# Exploring a nanobody interface with a zebrafish Kazal-type inhibitor

The starting design was a 117-residue nanobody, modelled with its CDR2 and CDR3 against neighboring patches of its target, serine peptidase inhibitor, Kazal type 2, tandem duplicate 5, from Danio rerio. All structures and binding outcomes here are computational predictions, not measurements. Numbering runs sequentially along each chain and follows no antibody scheme.

Target: MLAQIVLLLCLSVMATADDDCPLVPNCSRYHLPYCTKEHMPVCGTDGITYANECDLCAKMFEEKRNIILISKRGEC

Starting nanobody: QVQLQESGGGLVQAGGSLRLSCKASGIILEDYMVTWYRQAPGKERELVALIWGEGLTYTVDSVKGRFTISRDNVQNTVYLEMNNLKPEDTAVYYCNAELLGAPLNYWGQGTQVTVSS

Structure prediction before any mutation:
């Protein structure tokens, strides 16, 4: 019960907060598409957990079809 | 020399409109992720809107429906059209251009927007 309530509240907060306060990734500091394997997860505004900021940037760089910002540091 | 030049700021009544311009020289803005930020006195710089790729845009909720970002590739200029302005929109507005995957990141000097009640 508590775990389900916490999950629902996190999803609700994510949906509302993500639209108001995302961070623009600093993609210019990387040599895309090459990323290190550092584990510094970020949650993208696309709802996907990336292992690090570089991986998020690489997805934008390769696809060029979506803007992906950082909704929060850590996993989604 | 790369330069981003913001213009179009000024004093306007609440409910009024302004169009900000970010004109670039030395780079082609179409290749960059171009972002408008704003910073009010005593506050941190905050995202307003951005444009990237073939015209993909994002606008924060607090100004969605009032502000529109656009790009004119012939003029090498990105615009921020601001309608129904409110006193809380008062800030210095900055243009940023960032190239994904290369160490190319540029800022303009900012343009003041003041909205009187």

In CDR2, the binder's L50, W52, L56 and Y58 surrounded target I67, a loop residue. L50 and Y58 also reached target L69, Y58 covered P22, W52 met M60, and L56 lay along R65 and N66. From the framework, binder L47 rested on target V24, while binder D61 sat near the like-charged target D20.

In CDR3, the binder's E98 hydrogen-bonded to the backbone of target C27 and S28, G101 made a main-chain hydrogen bond with C27, and N105 bonded to S28. Binder L100 nestled against the target's helical residues C27, M60 and F61.

Each variant was built on, and compared with, the best design at that point, here called the template.

## Y58E, G101V and N105D

Y58E in CDR2, together with G101V and N105D in CDR3, was strongly disfavored by the calculation. No reliable binding geometry emerged, so only the old contacts offered clues. The variant exchanged the ring covering target P22, I67 and L69 for a carboxylate, put a branched side chain where glycine approached C27, and gave a charge to the partner of S28. Any of these could have been responsible, and the template was kept.

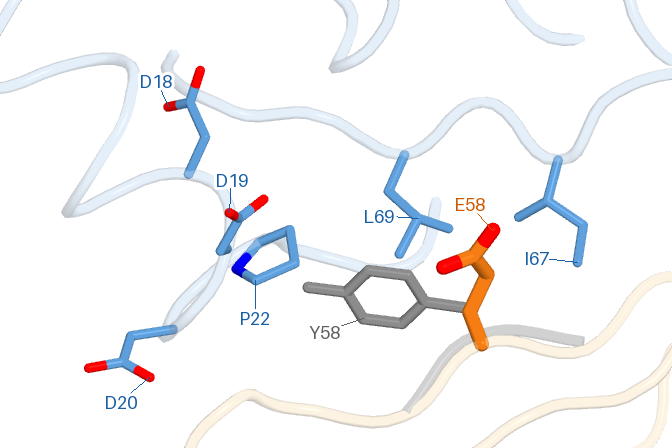
Y58E, laid onto the earlier design's pose near target D20, P22, I67 and L69, with the old side chain gray, the new one orange and target residues blue. These views use one predicted model apiece and draw its polar contacts as dashes; the description keeps to bonds found in a majority of the models.

## L56F, Y58H and L100P

Computed binding went down sharply with L56F, Y58H and L100P, and again the binder could not be placed with confidence. Both CDR2 replacements altered side chains around target I67, while proline shortened the CDR3 residue that had reached M60 and F61. With both patches changed at once, the cost could not be assigned to either.

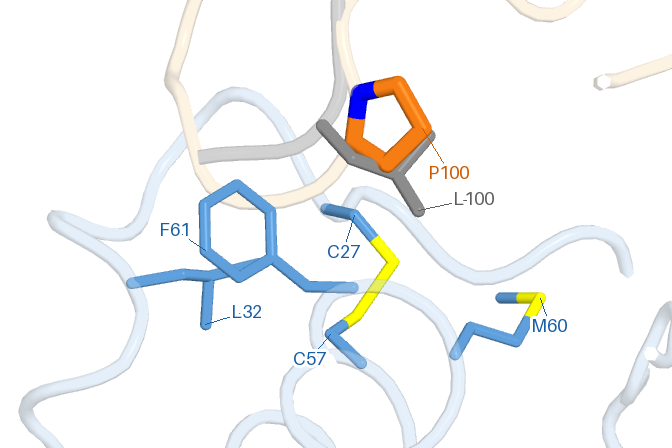
L100P, laid onto the earlier design's pose, with target C27, M60 and F61.

## Y32F, E98Q and A102V

The predicted effect of Y32F in CDR1, with E98Q and A102V in CDR3, was large and positive. Binder Q98 kept the hydrogen bonds to the backbone of target C27 and S28 and added one to that of P25, although the glutamate's packing around N26 to S28 was no longer seen. A proline backbone offers only its carbonyl oxygen, to which an amide can donate a hydrogen bond and a carboxylate cannot.

Position 32 had no persistent target contact in either form, and position 102 only grazed S28 and Y30. Elsewhere, binder L50 gained contact with target V24. E98Q was the most plausible source of the gain, but it was not tested alone. All three replacements entered the template.

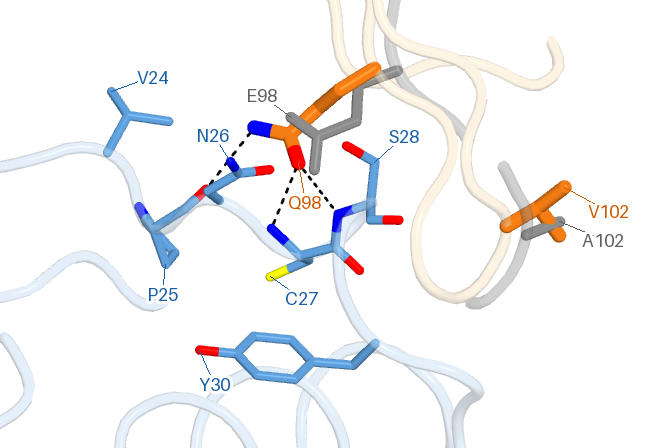
E98Q and A102V beside target P25, C27, S28 and Y30.

## N105T

N105T, in CDR3, was predicted to be very damaging. Threonine still hydrogen-bonded to target S28, as asparagine had, so the contacts did not explain the loss. The shorter, branched side chain may have suited the loop less well, and N105 stayed.

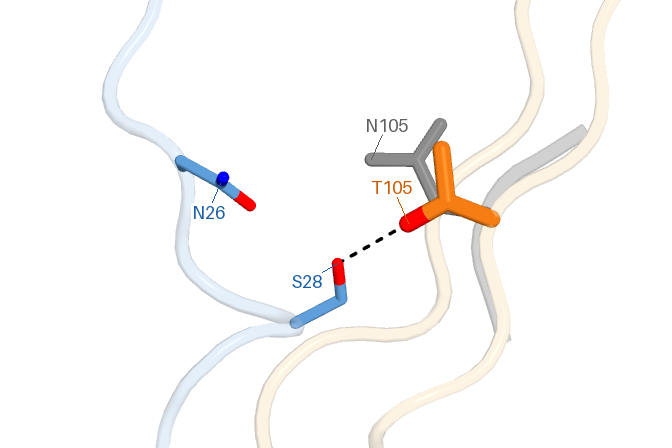
N105T with target N26 and S28.

## Y58Q, G101T and V102F

With Y58Q, G101T and V102F, the calculation turned strongly against the binder and gave no dependable complex. Glutamine offered no ring for target P22, I67 and L69, and threonine added bulk at the main-chain bond to C27. Phenylalanine enlarged a residue at the rim, near target S28 and Y30. Their separate effects remained unknown.

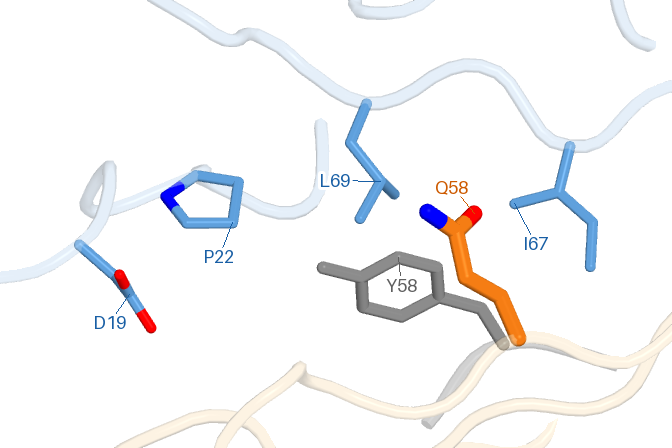
Y58Q with target P22, I67 and L69.

## T57S, Y58N and G101R

Combining T57S, Y58N and G101R lowered computed binding greatly and left the docking uncertain. Binder T57 had only brushed target I67, so losing its methyl group seemed the mildest change. Likelier causes were the small, polar asparagine facing a hydrophobic patch and the long, charged arginine where glycine had met target C27.

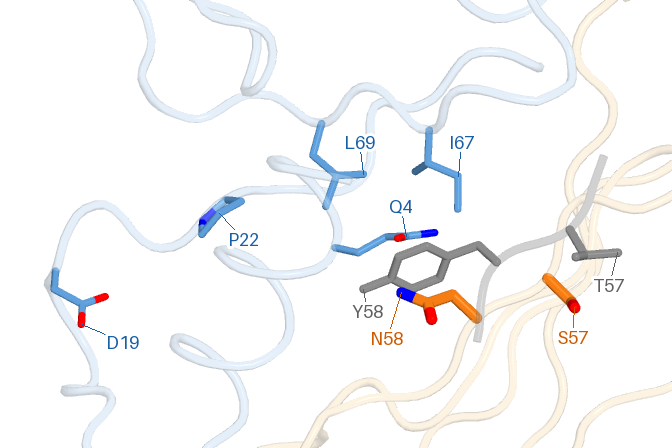
Y58N and T57S near target P22, I67 and L69.

## T35I, L50M and P103T

T35I in CDR1, L50M in CDR2 and P103T in CDR3 together had a strongly negative predicted effect, with no trustworthy model of the complex. Binder T35 and P103 had been marginal neighbors of target V24 and S28, respectively, whereas L50 had bridged V24, I67 and L69. Methionine is hydrophobic too, but it might have filled that space differently, and losing proline could have loosened CDR3.

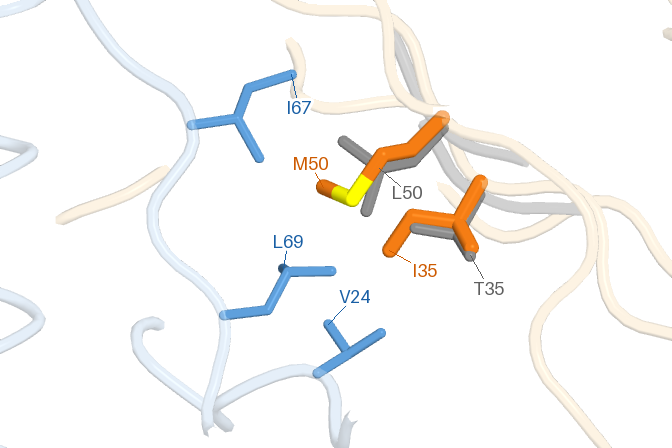
L50M and T35I with target V24, I67 and L69.

## L100P

On its own, L100P was heavily disfavored in the model. Proline kept the contact with target C27 but no longer reached M60 or F61, and binder L50 lost its contact with V24. This suggested that position 100 needed a hydrophobic side chain long enough to span these helical residues, though proline's restriction of the backbone may also have mattered.

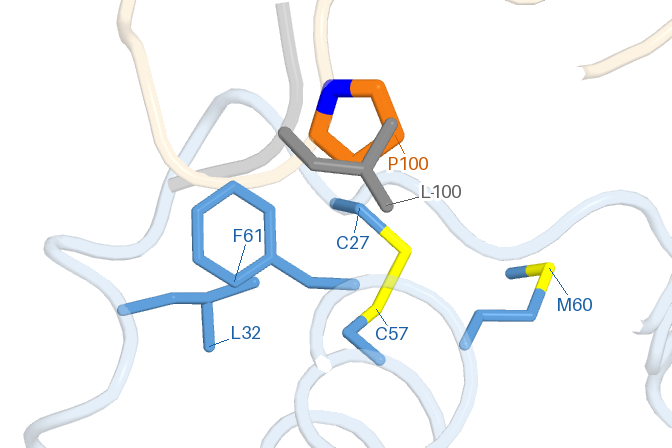
L100P against target C27, M60 and F61.

## Q98K

Computed binding fell steeply for Q98K, and no convincing arrangement was found. The binder's glutamine had hydrogen-bonded to the backbone of target P25, C27 and S28, with an amide able both to donate and to accept. Lysine is longer, charged and only a donor, so it probably could not reproduce that pattern.

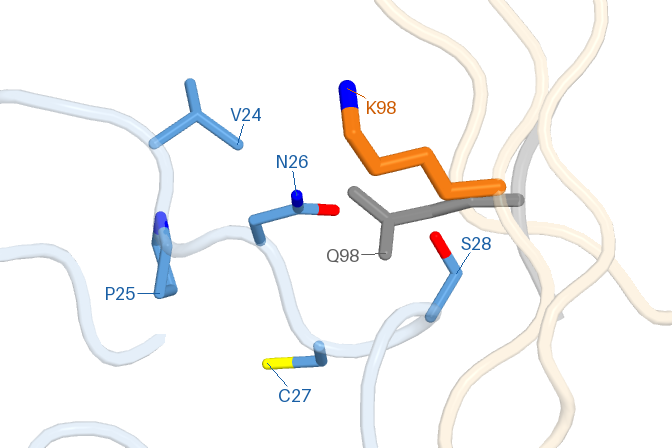
Q98K beside target P25, C27 and S28.

## L56V, Y58N and G101A

The calculation strongly disfavored L56V with Y58N and G101A, leaving the binder's position unresolved. Valine shortened the side chain along target R65 to I67, and asparagine again removed the neighboring ring. Alanine added just a methyl group near target C27, but with CDR2 altered as well, the result could not show whether that methyl would fit.

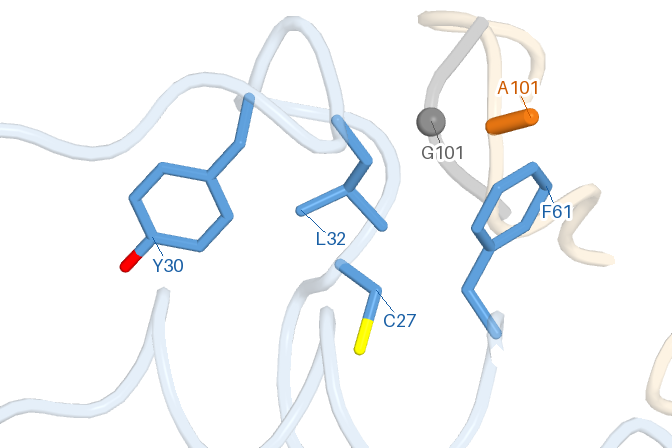
G101A near target C27, Y30, L32 and F61.

## W52Y

W52Y, in CDR2, had a negative predicted effect, though not a drastic one. In the template, the tryptophan lay against target M60, K64 and I67. Tyrosine kept these neighbors and added a hydrogen bond to the M60 backbone. Presumably the broader indole surface was worth more than the new bond, and W52 was retained.

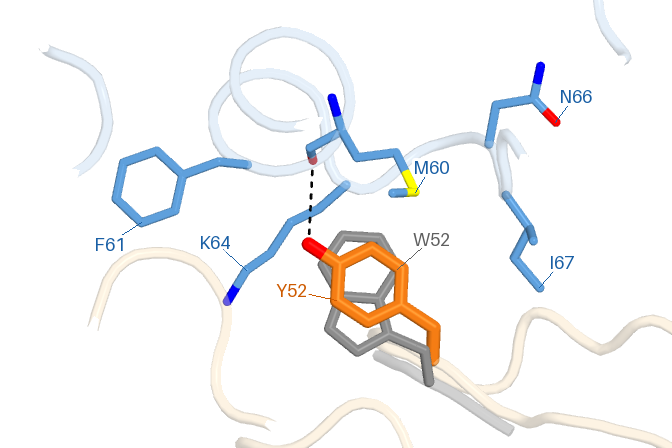
W52Y with target M60, K64 and I67.

## Q98L

Q98L was predicted to do severe damage. Leucine sat against target C27 and S28 but could not hydrogen-bond to the backbone as glutamine had. The binder also lost the bond from N105 to target S28 and the contact from L50 to V24. Taken with the glutamate and lysine results, this pointed to a preference for a neutral amide at position 98.

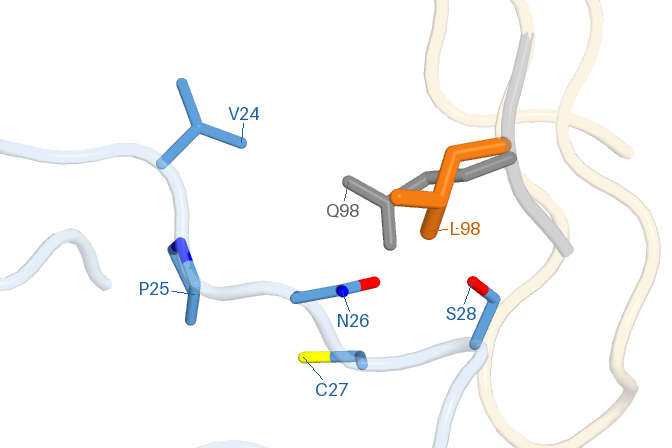
Q98L beside target P25, C27 and S28.

## P103T

Introduced singly, P103T drove computed binding far down. The binder's proline had hardly met target S28, whereas threonine formed a main-chain hydrogen bond with it and made contact with R29. These added contacts did not account for the loss. Proline may have helped by holding CDR3 in shape, and it remained in the template.

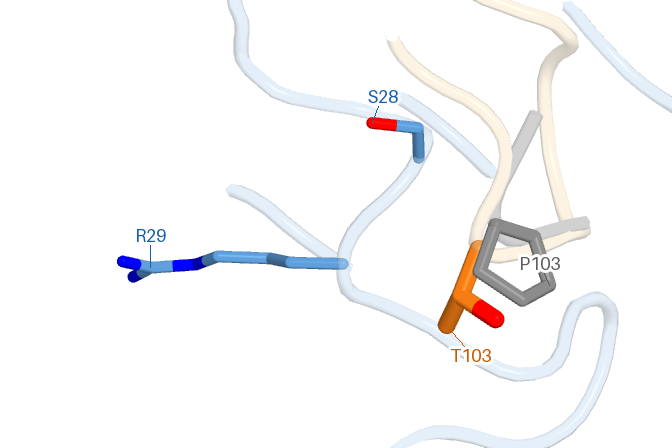
P103T with target S28 and R29.

## L99K

L99K, in CDR3, was predicted to be advantageous. Leucine and lysine alike made only glancing contact with target C27 and S28, so no new interaction explained the gain. Lysine may have suited an exposed position better, or complemented the acidic stretch around target D20 from a distance. The replacement was carried into the template.

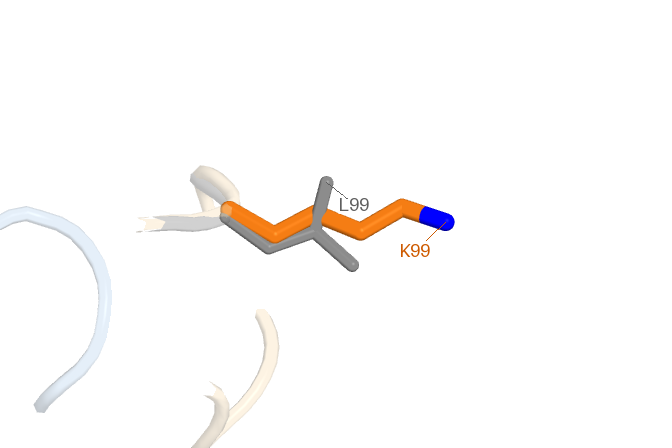
L99K, with no target residue close enough to be drawn.

## M33V, L56D and Y58M

A large negative effect was calculated for M33V in CDR1 with L56D and Y58M in CDR2, and the complex could not be modelled reliably. In the current template, binder M33 touched target M60, and Y58 hydrogen-bonded to target D20 besides covering P22, I67 and L69. Valine had less reach than M33, methionine lacked the ring and hydroxyl of Y58, and aspartate brought a charge next to I67. None could be singled out.

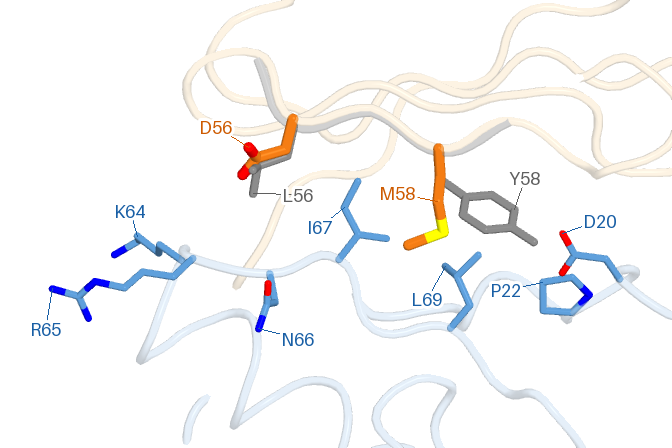
Y58M and L56D, laid onto the earlier design's pose, with target D20, P22, R65, I67 and L69.

## L56R, P103A and L104V

L56R, P103A and L104V as a set were strongly disfavored by the calculation. Arginine kept the contact with target I67 but gave up those with R65 and N66, perhaps repelled by the positive charge of K64 and R65. Positions 103 and 104 stayed at the fringe of target S28, and binder D61 lost its direct contact with target D20. Losing the proline offered another possible explanation, since P103T had been costly alone.

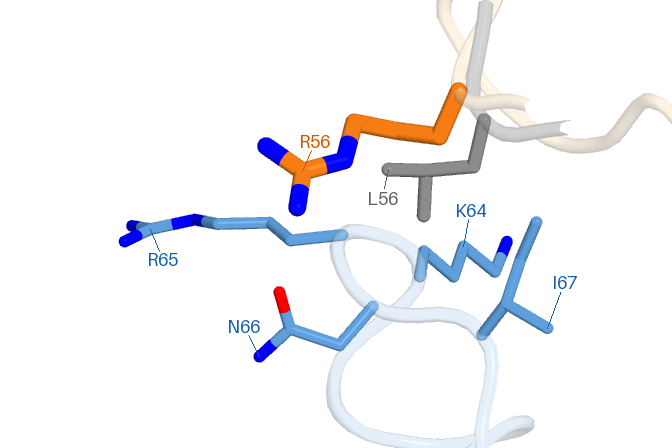
L56R with target K64, R65, N66 and I67.

## L56N, Q98L and G101F

Computed binding went down with L56N, Q98L and G101F, plainly but not drastically. The binder shifted on the target. Its F101 lay against target C27, L32, M60 and F61, in place of glycine's main-chain bond to C27. L98 lost glutamine's hydrogen bonds and only skimmed target V24, while N56 kept just a light contact with R65.

Binder M33 moved from target M60 to V24 and I67, L47 and L50 both left V24, and binder E44 came near the like-charged target D20. The new ring may have partly offset these losses, but only in a different pose, and the template was unchanged.

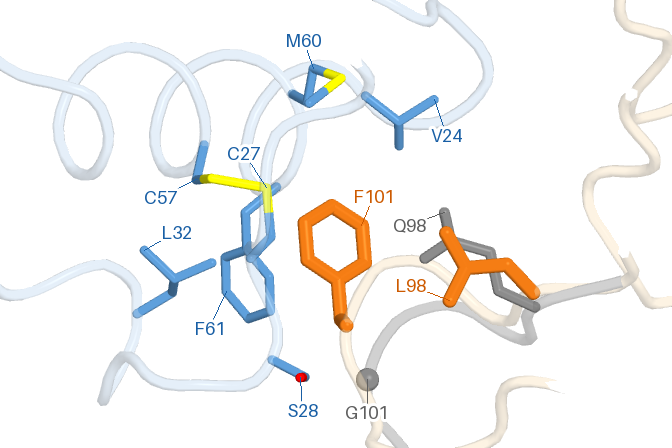
G101F and Q98L, with the old binder laid onto the new pose, near target V24, C27, L32, M60 and F61.

## The resulting design

The best design overall carried Y32F, E98Q, L99K and A102V. Its predicted binding was far better than that of the start, and its interface was modelled with confidence.

Final nanobody: QVQLQESGGGLVQAGGSLRLSCKASGIILEDFMVTWYRQAPGKERELVALIWGEGLTYTVDSVKGRFTISRDNVQNTVYLEMNNLKPEDTAVYYCNAQKLGVPLNYWGQGTQVTVSS

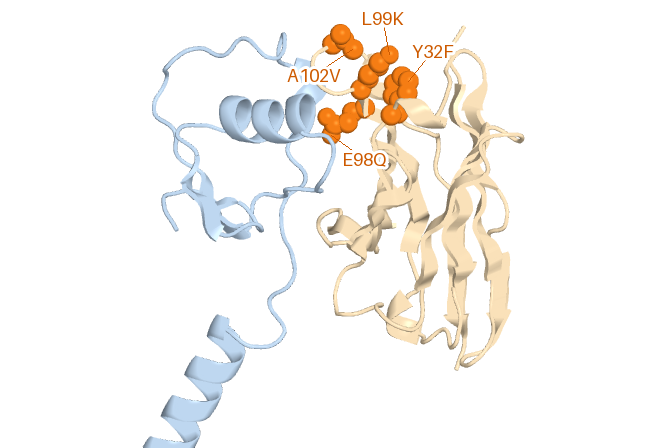
The whole final complex, with the target pale blue, the binder pale orange and the side chains that differ from the start as orange spheres.

## What this target wants from a binder

At the target's P25 to S28 segment, the predictions favored precise hydrogen bonding: a neutral glutamine at binder position 98 rather than lysine or leucine, and asparagine rather than threonine at 105. Beside these, they favored leucine at 100 to reach target M60 and F61, and proline at 103, possibly for loop shape. Lysine was preferred to leucine at the peripheral position 99.

Around target I67, they favored keeping the binder's hydrophobic set of L50, W52, L56 and Y58, with L47 and M33 covering target V24 and M60. Only the preference for tryptophan over tyrosine at 52 was tested in isolation. Every variant that replaced L56, Y58 or G101 lost ground in the calculation, always alongside other replacements, so the predictions favored leaving these alone, with glycine preserving the main-chain bond to target C27.

The predictions argued against trading hydrophobic surface or a loop proline for an extra hydrogen bond, since both W52Y and P103T gained such a bond and still lowered computed binding.